The target was a DUF1330 domain-containing protein.

Target sequence: MAAYFIVDIEVNDPQMYEEYRKLVGPTLERYGGKFLARGGATETIEGDWRPKRLVMLEFEDADQFKRWYYSPEYSEAREIRFKASSARAILVEGIVEGI

Starting antibody Fv, numbered sequentially along each chain: VH: QVQLVQSGAEVKKPGASVKVSCKASGYTFTGYVMHWVRQAPGQGLEWMGYIIPIDGTTKYHQNFKDRVTMTRDTSISTAYMELSRLRSDDTAVYYCARASPGAGGLHLMEYWGQGTTVTVSS VL: DIVMSQSPSSLSASVGDRVTITCKSSQSLYHSIIKVNKLAWYQQKPGKSPKLLIYWADKRASGVPDRFSGSGSGTDFTLTISSLQPEDFATYYCQQTLKGSTFGQGTKLEIK

Predicted complex (target, then binder):
């Protein structure tokens, strides 16, 4: 089942965050992650949730997400993101076709 | 709560091998790099290498690469360090240590096992 | 490897004293992208495993008392205990985390 990583990011140091953005792309290519949304405009349809920067990634499955997220390559990039920003993030299991 | 529980003390003869275990609990075992660090009596800490539990990828310090093997069994959340061709100067306490989840980076060792004393004597 | 040197090798101090321990690296530990020094400090009490105190040279780990502080940059770093307590009797290690992992040889702190 596909897995979706959804991250609501508040960027505190935009210059440092840009260095993170340069590094994350290659790590996703290596581990099969795909951007579905990358800081695109959001519109609140219901409630009071107002994301700052919303990122959505797709992986083949949850194990492949974990291989990427905890890899040495992404771990170095992730340290930069943690210094440059704060975030709330979830992993969401996709549906099986026909259910 | 994160715990790393290591196997008991070992006494070995020169030329033998030792395999130390480190059982993890209180977190997703496959989600963090596991380090091995040793400490000879009265001396400082010496980094030996790490294993990435999700895929078994290892990196060894040059001083150990010909004699150390790090493995894991994800079904029981356990990491292993095996040191072969033991010498008397391999007498030390051997620690497993888990990397930090994010801040501080891959080599920041936030949680440590209790240590395993390995004594190598004729 | 980046070589880490600590000084002094040992010292004795009284409860309430301000204590400083120094650590030098053979090359700069500054990471230009994240703008931090990749230097950590650990405390090890006799018969116990190490405990993380400081990372990024000056950031206290969770649960570490305010009396512990780190400072320095580049190749020169200091751990300071502002008011020494009886439980601070231990050996202290610096660690570089920029390129792999290397520890200093340790500084033994004895309480008079």
């Amino acid at each position: 089942m596909a897995a979706y990583f959804i991250v609501d990011i508040e960027v505190n140091d935009p210059q440092m965050y840009e260095e993170y953005r340069k590094l994350v792309g290659p790590t996703l290519e290596r581990y099969g992650g795909k951007f579905l949304a990358r800081g695109g405009a959001t519109e609140t349809i219901e409630g009071d949730w107002r994301p700052k920067r919303l990122v959505m990634l797709e992986f083949e499955d949850a194990d492949q997400f974990k291989r990427w997220y905890y890899s040495p390559e992404y771990s170095e990039a992730r340290e930069i993101r943690f210094k440059a920003s704060s975030a709330r993030a979830i992993l969401v299991e996709g549906i099986v076709e026909g259910i | 709560q994160v715990q790393l529980v290591q196997s008991g003390a070992e006494v070995k003869k020169p030329g033998a091998s030792v395999k130390v275990s480190c059982k993890a609990s209180g977190y997703t075992f496959t989600g963090y790099v596991m380090h091995w660090v040793r400490q000879a009596p009265g001396q400082g800490l010496e980094w030996m290498g790490y294993i990435i539990p999700i895929d078994g990828t290892t990196k060894y310090h040059q001083n150990f690469k010909d004699r150390v093997t790090m493995t894991r069994d994800t079904s029981i959340s356990t990491a292993y360090m095996e040191l072969s061709r033991l010498r008397s100067d391999d007498t030390a306490v051997y620690y497993c240590a888990r990397a930090s989840p994010g801040a501080g980076g891959l080599h920041l060792m936030e949680y440590w096992g209790q240590g395993t004393t390995v004594t190598v004597s004729s | 490897d980046i070589v880490m040197s600590q000084s002094p090798s040992s010292l004795s101090a009284s409860v309430g004293d301000r204590v400083t321990i120094t650590c030098k690296s053979s090359q700069s530990l500054y990471h230009s992208i994240i703008k931090v020094n990749k230097l950590a400090w650990y405390q090890q009490k006799p018969g116990k495993s190490p405990k993380l105190l400081i990372y990024w040279a000056d950031k206290r780990a969770s649960g570490v008392p305010d009396r512990f502080s780190g400072s320095g940059s580049g190749t020169d770093f200091t751990l300071t205990i502002s008011s020494l307590q009886p439980e601070d009797f231990a050996t202290y290690y610096c660690q570089q985390t920029l390129k792999g992992s290397t520890f200093g040889q340790g500084t033994k702190l004895e309480i008079k």

Every structure described here was computed, and every binding outcome was judged from those predictions rather than measured.

The first trial made the mutation L106G in CDR-H3 of VH. The starting design, which served as the template, had no reliable pose on the target, so the leucine's partners were unknown. With L106G applied, contact with the target was predicted to weaken, and the template was kept. The variant could not be placed reliably either. Glycine removes a hydrophobic side chain and loosens the backbone, and either change may have been costly.

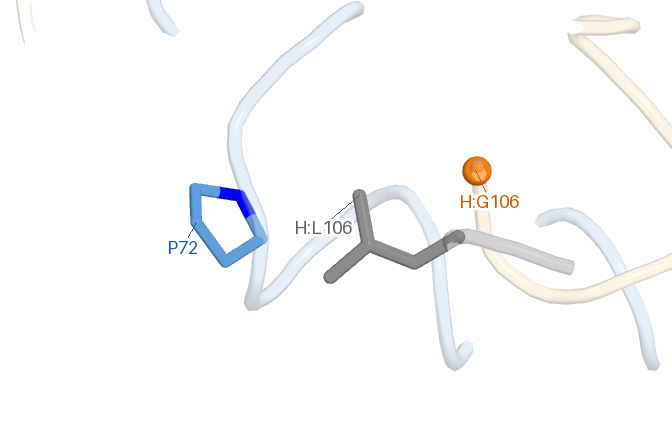
VH L106G is shown with target P72, with the old side chain gray, the new one orange and target residues blue, as in all the close-ups. Each close-up shows one of several predicted models, with close polar atoms joined by dashes; the discussion ignores those that don't recur across predictions.

The second trial combined VH G104R and G105K, replacing adjacent CDR-H3 glycines whose contacts were undefined. The pair was expected to leave the binder holding the target less tightly and was not retained. No dependable pose emerged. Two long, positively charged side chains may have crowded the loop, though their effects could not be separated.

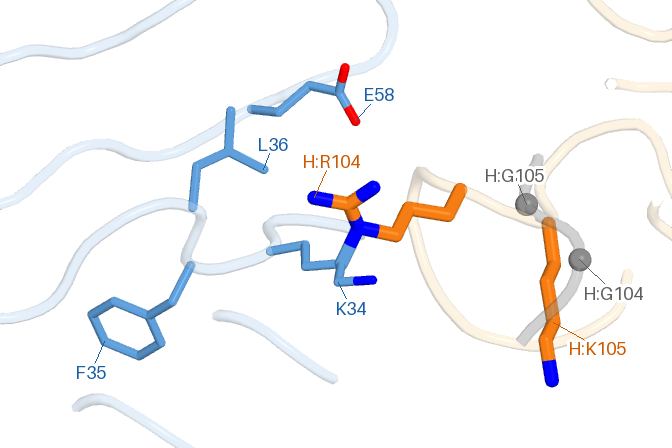
VH G104R and G105K are shown with target K34, F35, L36 and E58, with the old binder laid onto the new pose.

The third trial introduced VL W56T in CDR-L2, where the tryptophan had no assignable partners. The computed effect on binding was detrimental, so tryptophan stayed. The variant's placement was uncertain, but threonine offers much less surface for packing than an indole ring, which may have mattered.

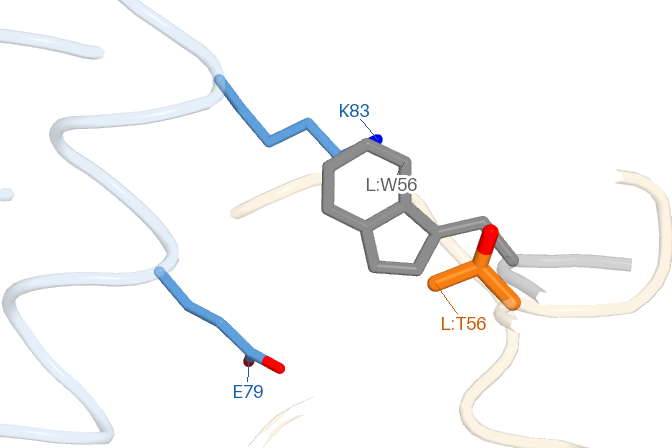
VL W56T is shown with target E79 and K83.

The fourth trial made VH Y50R in CDR-H2, at a tyrosine whose contacts were likewise unknown. Predicted affinity decreased relative to the template, and the mutation was dropped. A flexible cation had replaced an aromatic ring, but without a trustworthy pose the loss could not be traced to any contact.

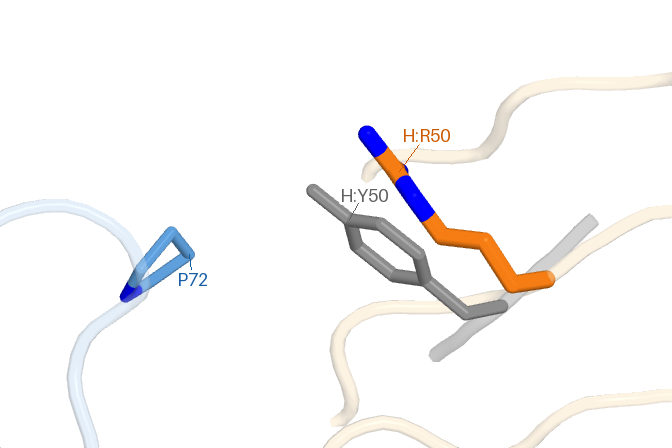
VH Y50R is shown with target P72.

The fifth trial paired VH I52L in CDR-H2 with VH G104L in CDR-H3, neither site having established contacts. Compared with the template, the pair produced looser modelled binding and was set aside. The pose remained unresolved. One mutation only moved a branch in the side chain while the other added bulk where there had been none, but either could have been responsible.

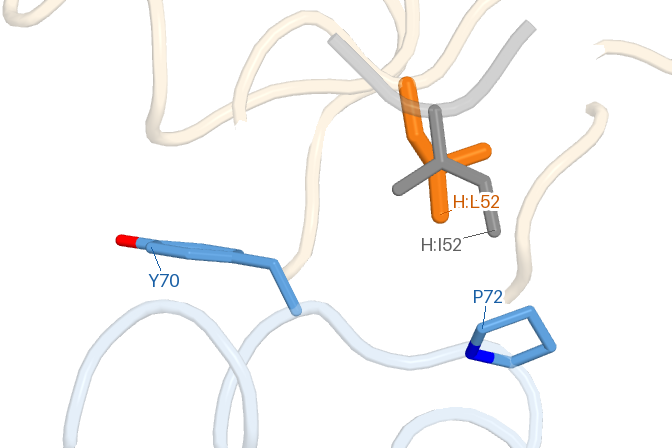
VH I52L is shown with target Y70 and P72.

The sixth trial joined VH I52L to VH I54E, changing two CDR-H2 isoleucines with undetermined partners. Binding after these mutations was predicted to be reduced, and the template stood. Again there was no reliable pose. Glutamate may have put a charge where a nonpolar surface was preferable, although it was not tested alone.

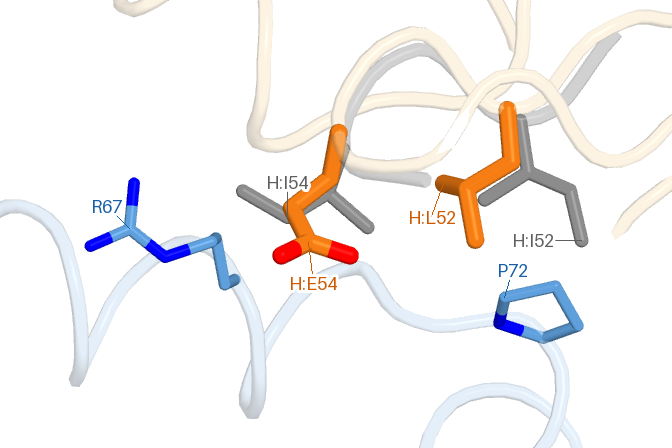
VH I52L and I54E are shown with target R67 and P72, with the old binder superimposed on the new pose.

The seventh trial combined VL V36E in CDR-L1 with VL W56R in CDR-L2. What the original residues touched was unknown. With both applied, contact with the target was expected to weaken, and neither was kept. The variant gave no credible contacts to interpret. Two hydrophobic residues had become charged, and the result was consistent with the earlier cost of removing VL W56.

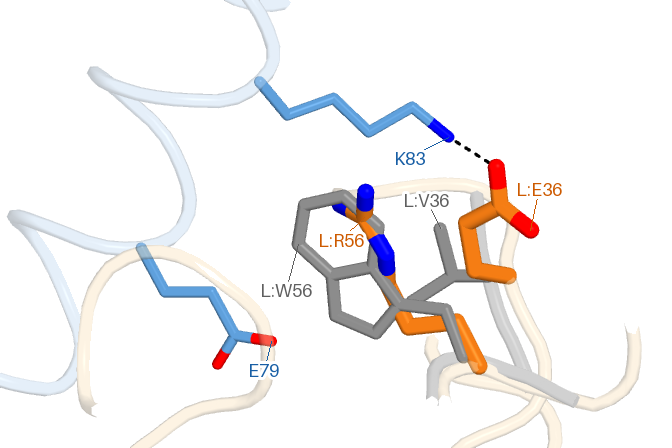
VL V36E and W56R are shown with target E79 and K83.

The eighth trial made VH G31K, at a CDR-H1 glycine with no defined contacts. By prediction, it left the binder attached less tightly, so glycine remained. Lysine added length and positive charge, but the pose was too uncertain to explain the result.

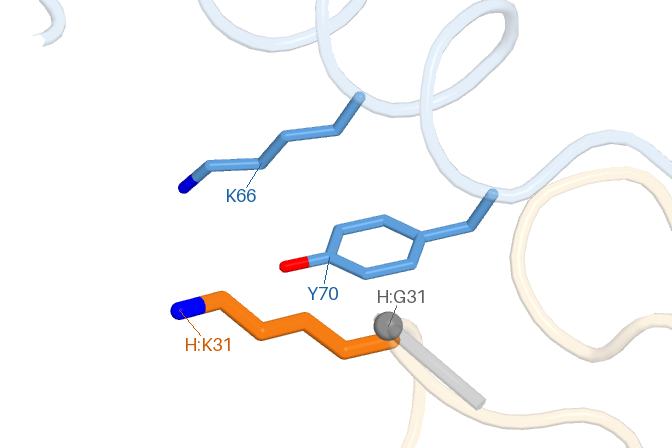
VH G31K is shown with target K66 and Y70.

The ninth trial introduced VL I34D in CDR-L1, where the isoleucine's neighbours on the target were unresolved. The modelled effect on binding was detrimental, and the template was unchanged. This variant also lacked a dependable pose. Aspartate is short and costly to remove from water, so it may have been a poor substitute for a hydrophobic side chain.

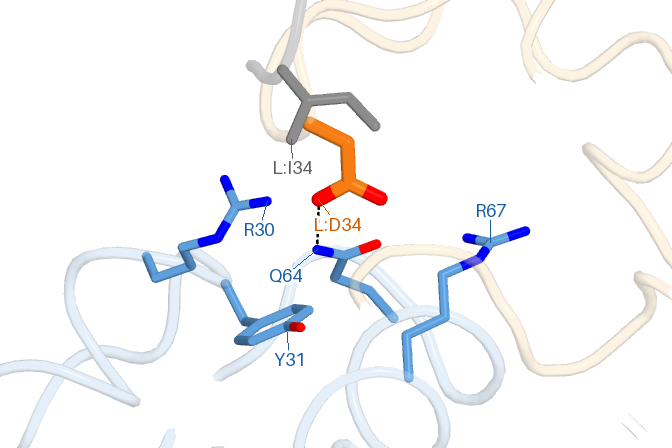
VL I34D is shown with target R30, Y31, Q64 and R67, with the old binder laid onto the new pose.

The tenth trial paired VH I52F in CDR-H2 with VH P101R in CDR-H3, neither original residue having known partners. Predicted affinity increased greatly, and this variant became the template. It could now be placed on a largely helical patch of the target. VH F52 lay against target Y70, S71 and P72, while VH R101 rested on target Y70 and made a backbone hydrogen bond to target R78. The phenyl ring plausibly supplied a broad surface suited to the target's tyrosine and proline. Replacing proline in the binder freed a backbone NH and relaxed a constraint on CDR-H3, which may have helped the loop fit. Because the mutations arrived together, neither could be credited alone.

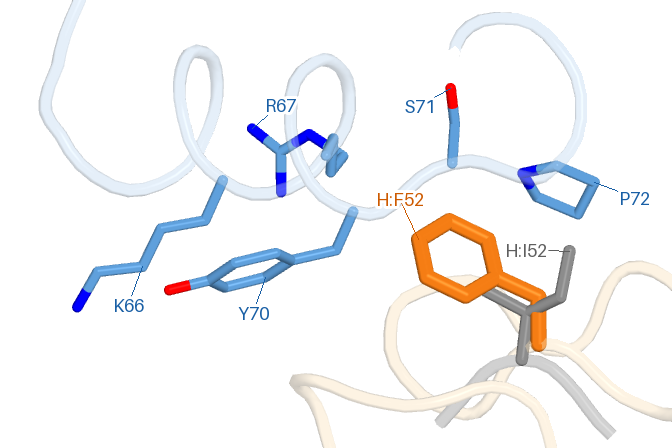
VH I52F is shown with target K66, R67, Y70, S71 and P72.

The eleventh trial combined VH R101F with VL I33Y in CDR-L1. The arginine had engaged target Y70 and R78, and the isoleucine had lain against target E19 and I80. Compared with the template, the pair produced looser computed binding and was discarded. VH F101 kept the backbone hydrogen bond and touched target Y69, Y70, R78 and F82, while VL Y33 added target L23 to that position's earlier partners. These wider contacts did not explain the loss, and showed that touching more residues need not improve a design.

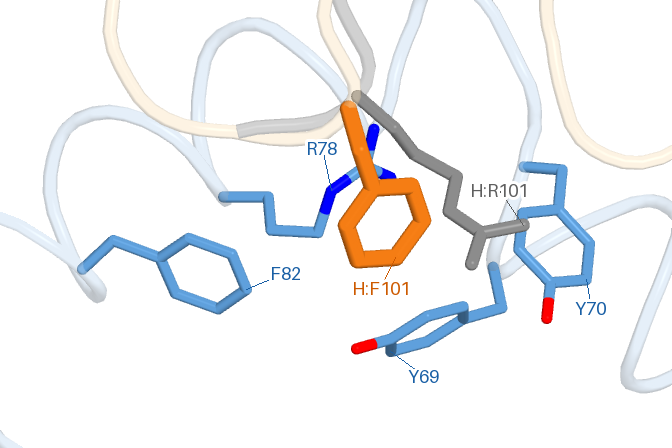
VH R101F is shown with target Y69, Y70, R78 and F82.

The twelfth trial made VH G105R, at a glycine whose backbone had formed a hydrogen bond to target E79. Predicted binding after the mutation was sharply reduced, and glycine was retained. The variant no longer had a reliable pose. Although arginine might seem a natural partner for glutamate, this part of the loop probably needed the small size or backbone freedom of glycine.

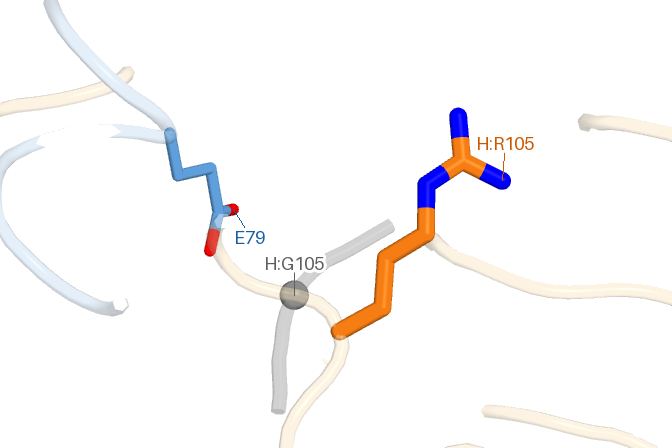
VH G105R is shown with target E79.

The thirteenth trial introduced VH A103L in CDR-H3, where alanine had only grazed target F82. With A103L applied, contact with the target was predicted to strengthen, and the mutation entered the template. Leucine packed against target F82, and elsewhere VL I34 gained a backbone hydrogen bond to target K83. The longer nonpolar side chain probably covered aromatic surface that a methyl group could scarcely reach.

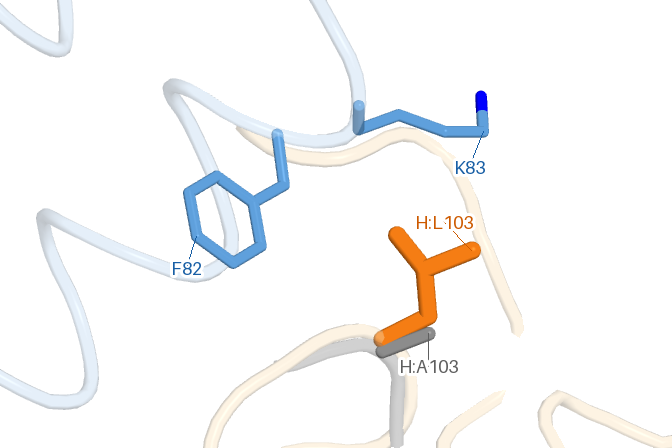
VH A103L is shown with target F82 and K83.

The fourteenth trial made VL I34M. Isoleucine had rested against target E79, I80 and K83, with its backbone hydrogen bond to the last of these. The mutation was expected to leave the binder holding the target more tightly and was carried forward. Methionine touched the same residues, but the hydrogen bond disappeared, as did a contact between VL K35 and target M16. The contacts therefore did not account for the gain. A flexible, unbranched side chain may simply have fitted better against target I80 and the aliphatic portions of its charged neighbours.

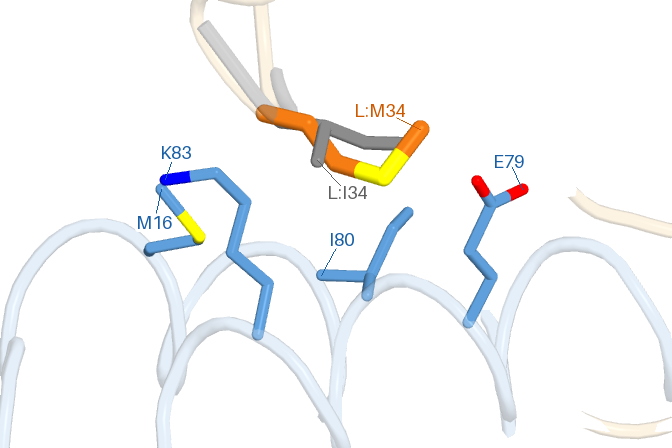
VL I34M is shown with target M16, E79, I80 and K83.

The fifteenth trial introduced VL I33W, at the isoleucine lying against target E19 and I80. The predicted effect on binding was detrimental, and the template was kept. The binder adopted a different pose, with the tryptophan against target A3, A62, L91, V92 and E93. The original site may have accommodated a large ring poorly, a reading compatible with the trial that included VL I33Y.

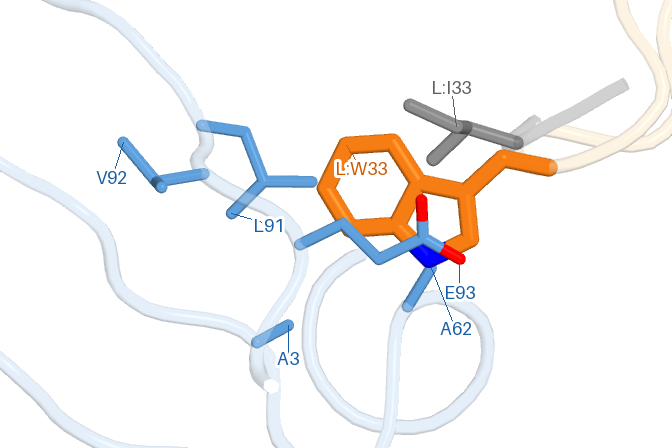
VL I33W is shown with target A3, A62, L91, V92 and E93, with the old binder superimposed on the new pose.

The sixteenth trial made VL V36R, where valine had been in contact with target K83. Computed affinity decreased relative to the template, so valine stayed. Arginine still touched target K83 but brought its own positive charge close to that lysine, and VL W56 lost its packing against target E79. Repulsion and the disturbed packing were likely contributors. The earlier variant carrying VL V36E had also fared worse, although its second mutation and uncertain pose left the value of a negative charge here unsettled.

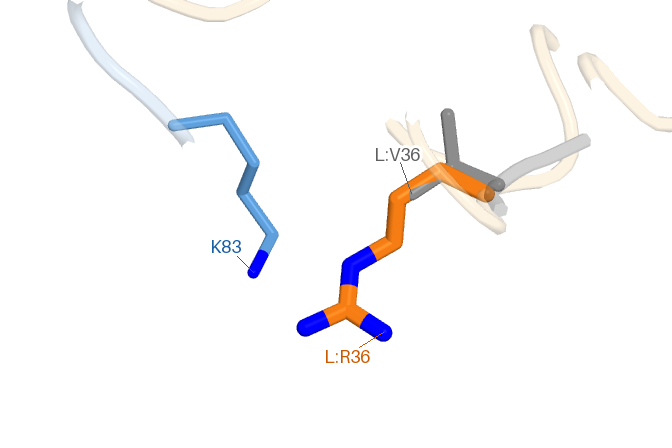
VL V36R is shown with target K83.

The seventeenth trial introduced VH G105N, at a glycine that in this template only brushed target E79. Compared with the template, it produced much looser predicted binding and was rejected. Asparagine lay against target E79 and formed a hydrogen bond to it, but VH R101 lost its contacts with target Y70 and R78, and VH L103 left target F82. The local gain apparently came at the price of displacing CDR-H3. Together with the arginine and lysine variants at this position, it suggested that the loop had little tolerance for a side chain there.

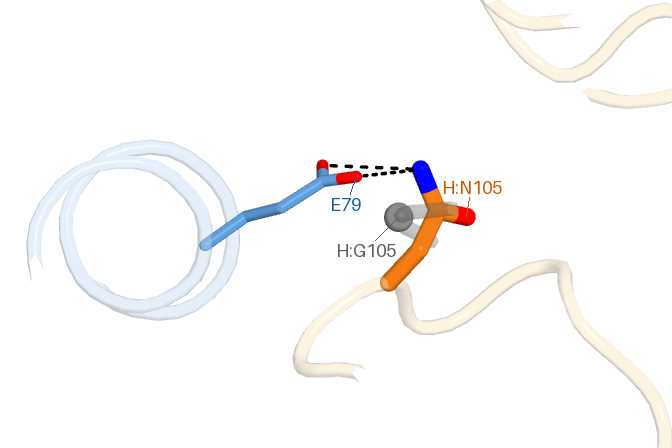
VH G105N is shown with target E79.

The best design overall came from the fourteenth trial and carried VH I52F, P101R and A103L with VL I34M. Its predicted binding was far better than that of the starting design, and its interface was modelled with moderate confidence.

Final sequence: VH: QVQLVQSGAEVKKPGASVKVSCKASGYTFTGYVMHWVRQAPGQGLEWMGYIFPIDGTTKYHQNFKDRVTMTRDTSISTAYMELSRLRSDDTAVYYCARASRGLGGLHLMEYWGQGTTVTVSS VL: DIVMSQSPSSLSASVGDRVTITCKSSQSLYHSIMKVNKLAWYQQKPGKSPKLLIYWADKRASGVPDRFSGSGSGTDFTLTISSLQPEDFATYYCQQTLKGSTFGQGTKLEIK

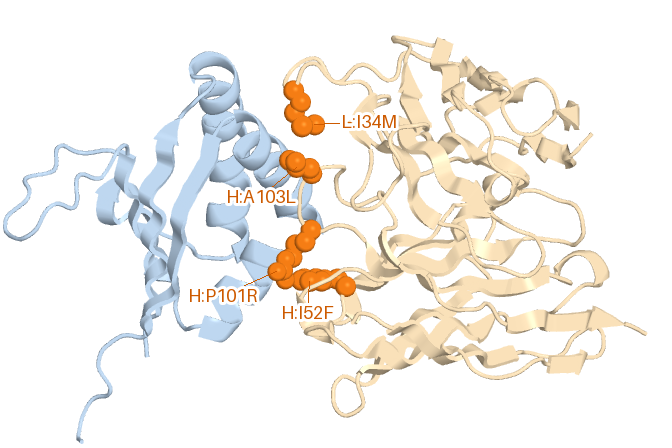
The whole final complex is shown with the target pale blue, the binder pale orange and the side chains that differ from the start as orange spheres.

Taken together, the predictions favored a binder that covered two neighbouring stretches of the target. On the stretch from target K66 to P72, they favored aromatic and aliphatic side chains: VH V33, Y50, F52 and L106 gathered around target P72, with VH F52 also reaching target R67, Y70 and S71, and VH I54 meeting target K66 and R67. In CDR-H3, the preferred arrangement had VH R101 against target Y70 with a backbone hydrogen bond to target R78, a leucine-sized hydrophobe at VH 103 for target F82, and glycines at VH 104 and 105, the former bonding through its backbone to target E79.

On the stretch from target E76 to K83, the predictions favored nonpolar packing by VL I33, M34 and V36 alongside specific polar contacts. VL H31 formed a hydrogen bond to target E76 and VL K38 a salt bridge to target E79, though neither was varied, while VL W56 supplied both a hydrogen bond to target E79 and a broad packing surface. The predictions disfavored side chains at VH 105, large rings at VL 33, a positive charge at VL 36 beside target K83, and the exchange of hydrophobic interface residues for charged or much smaller ones.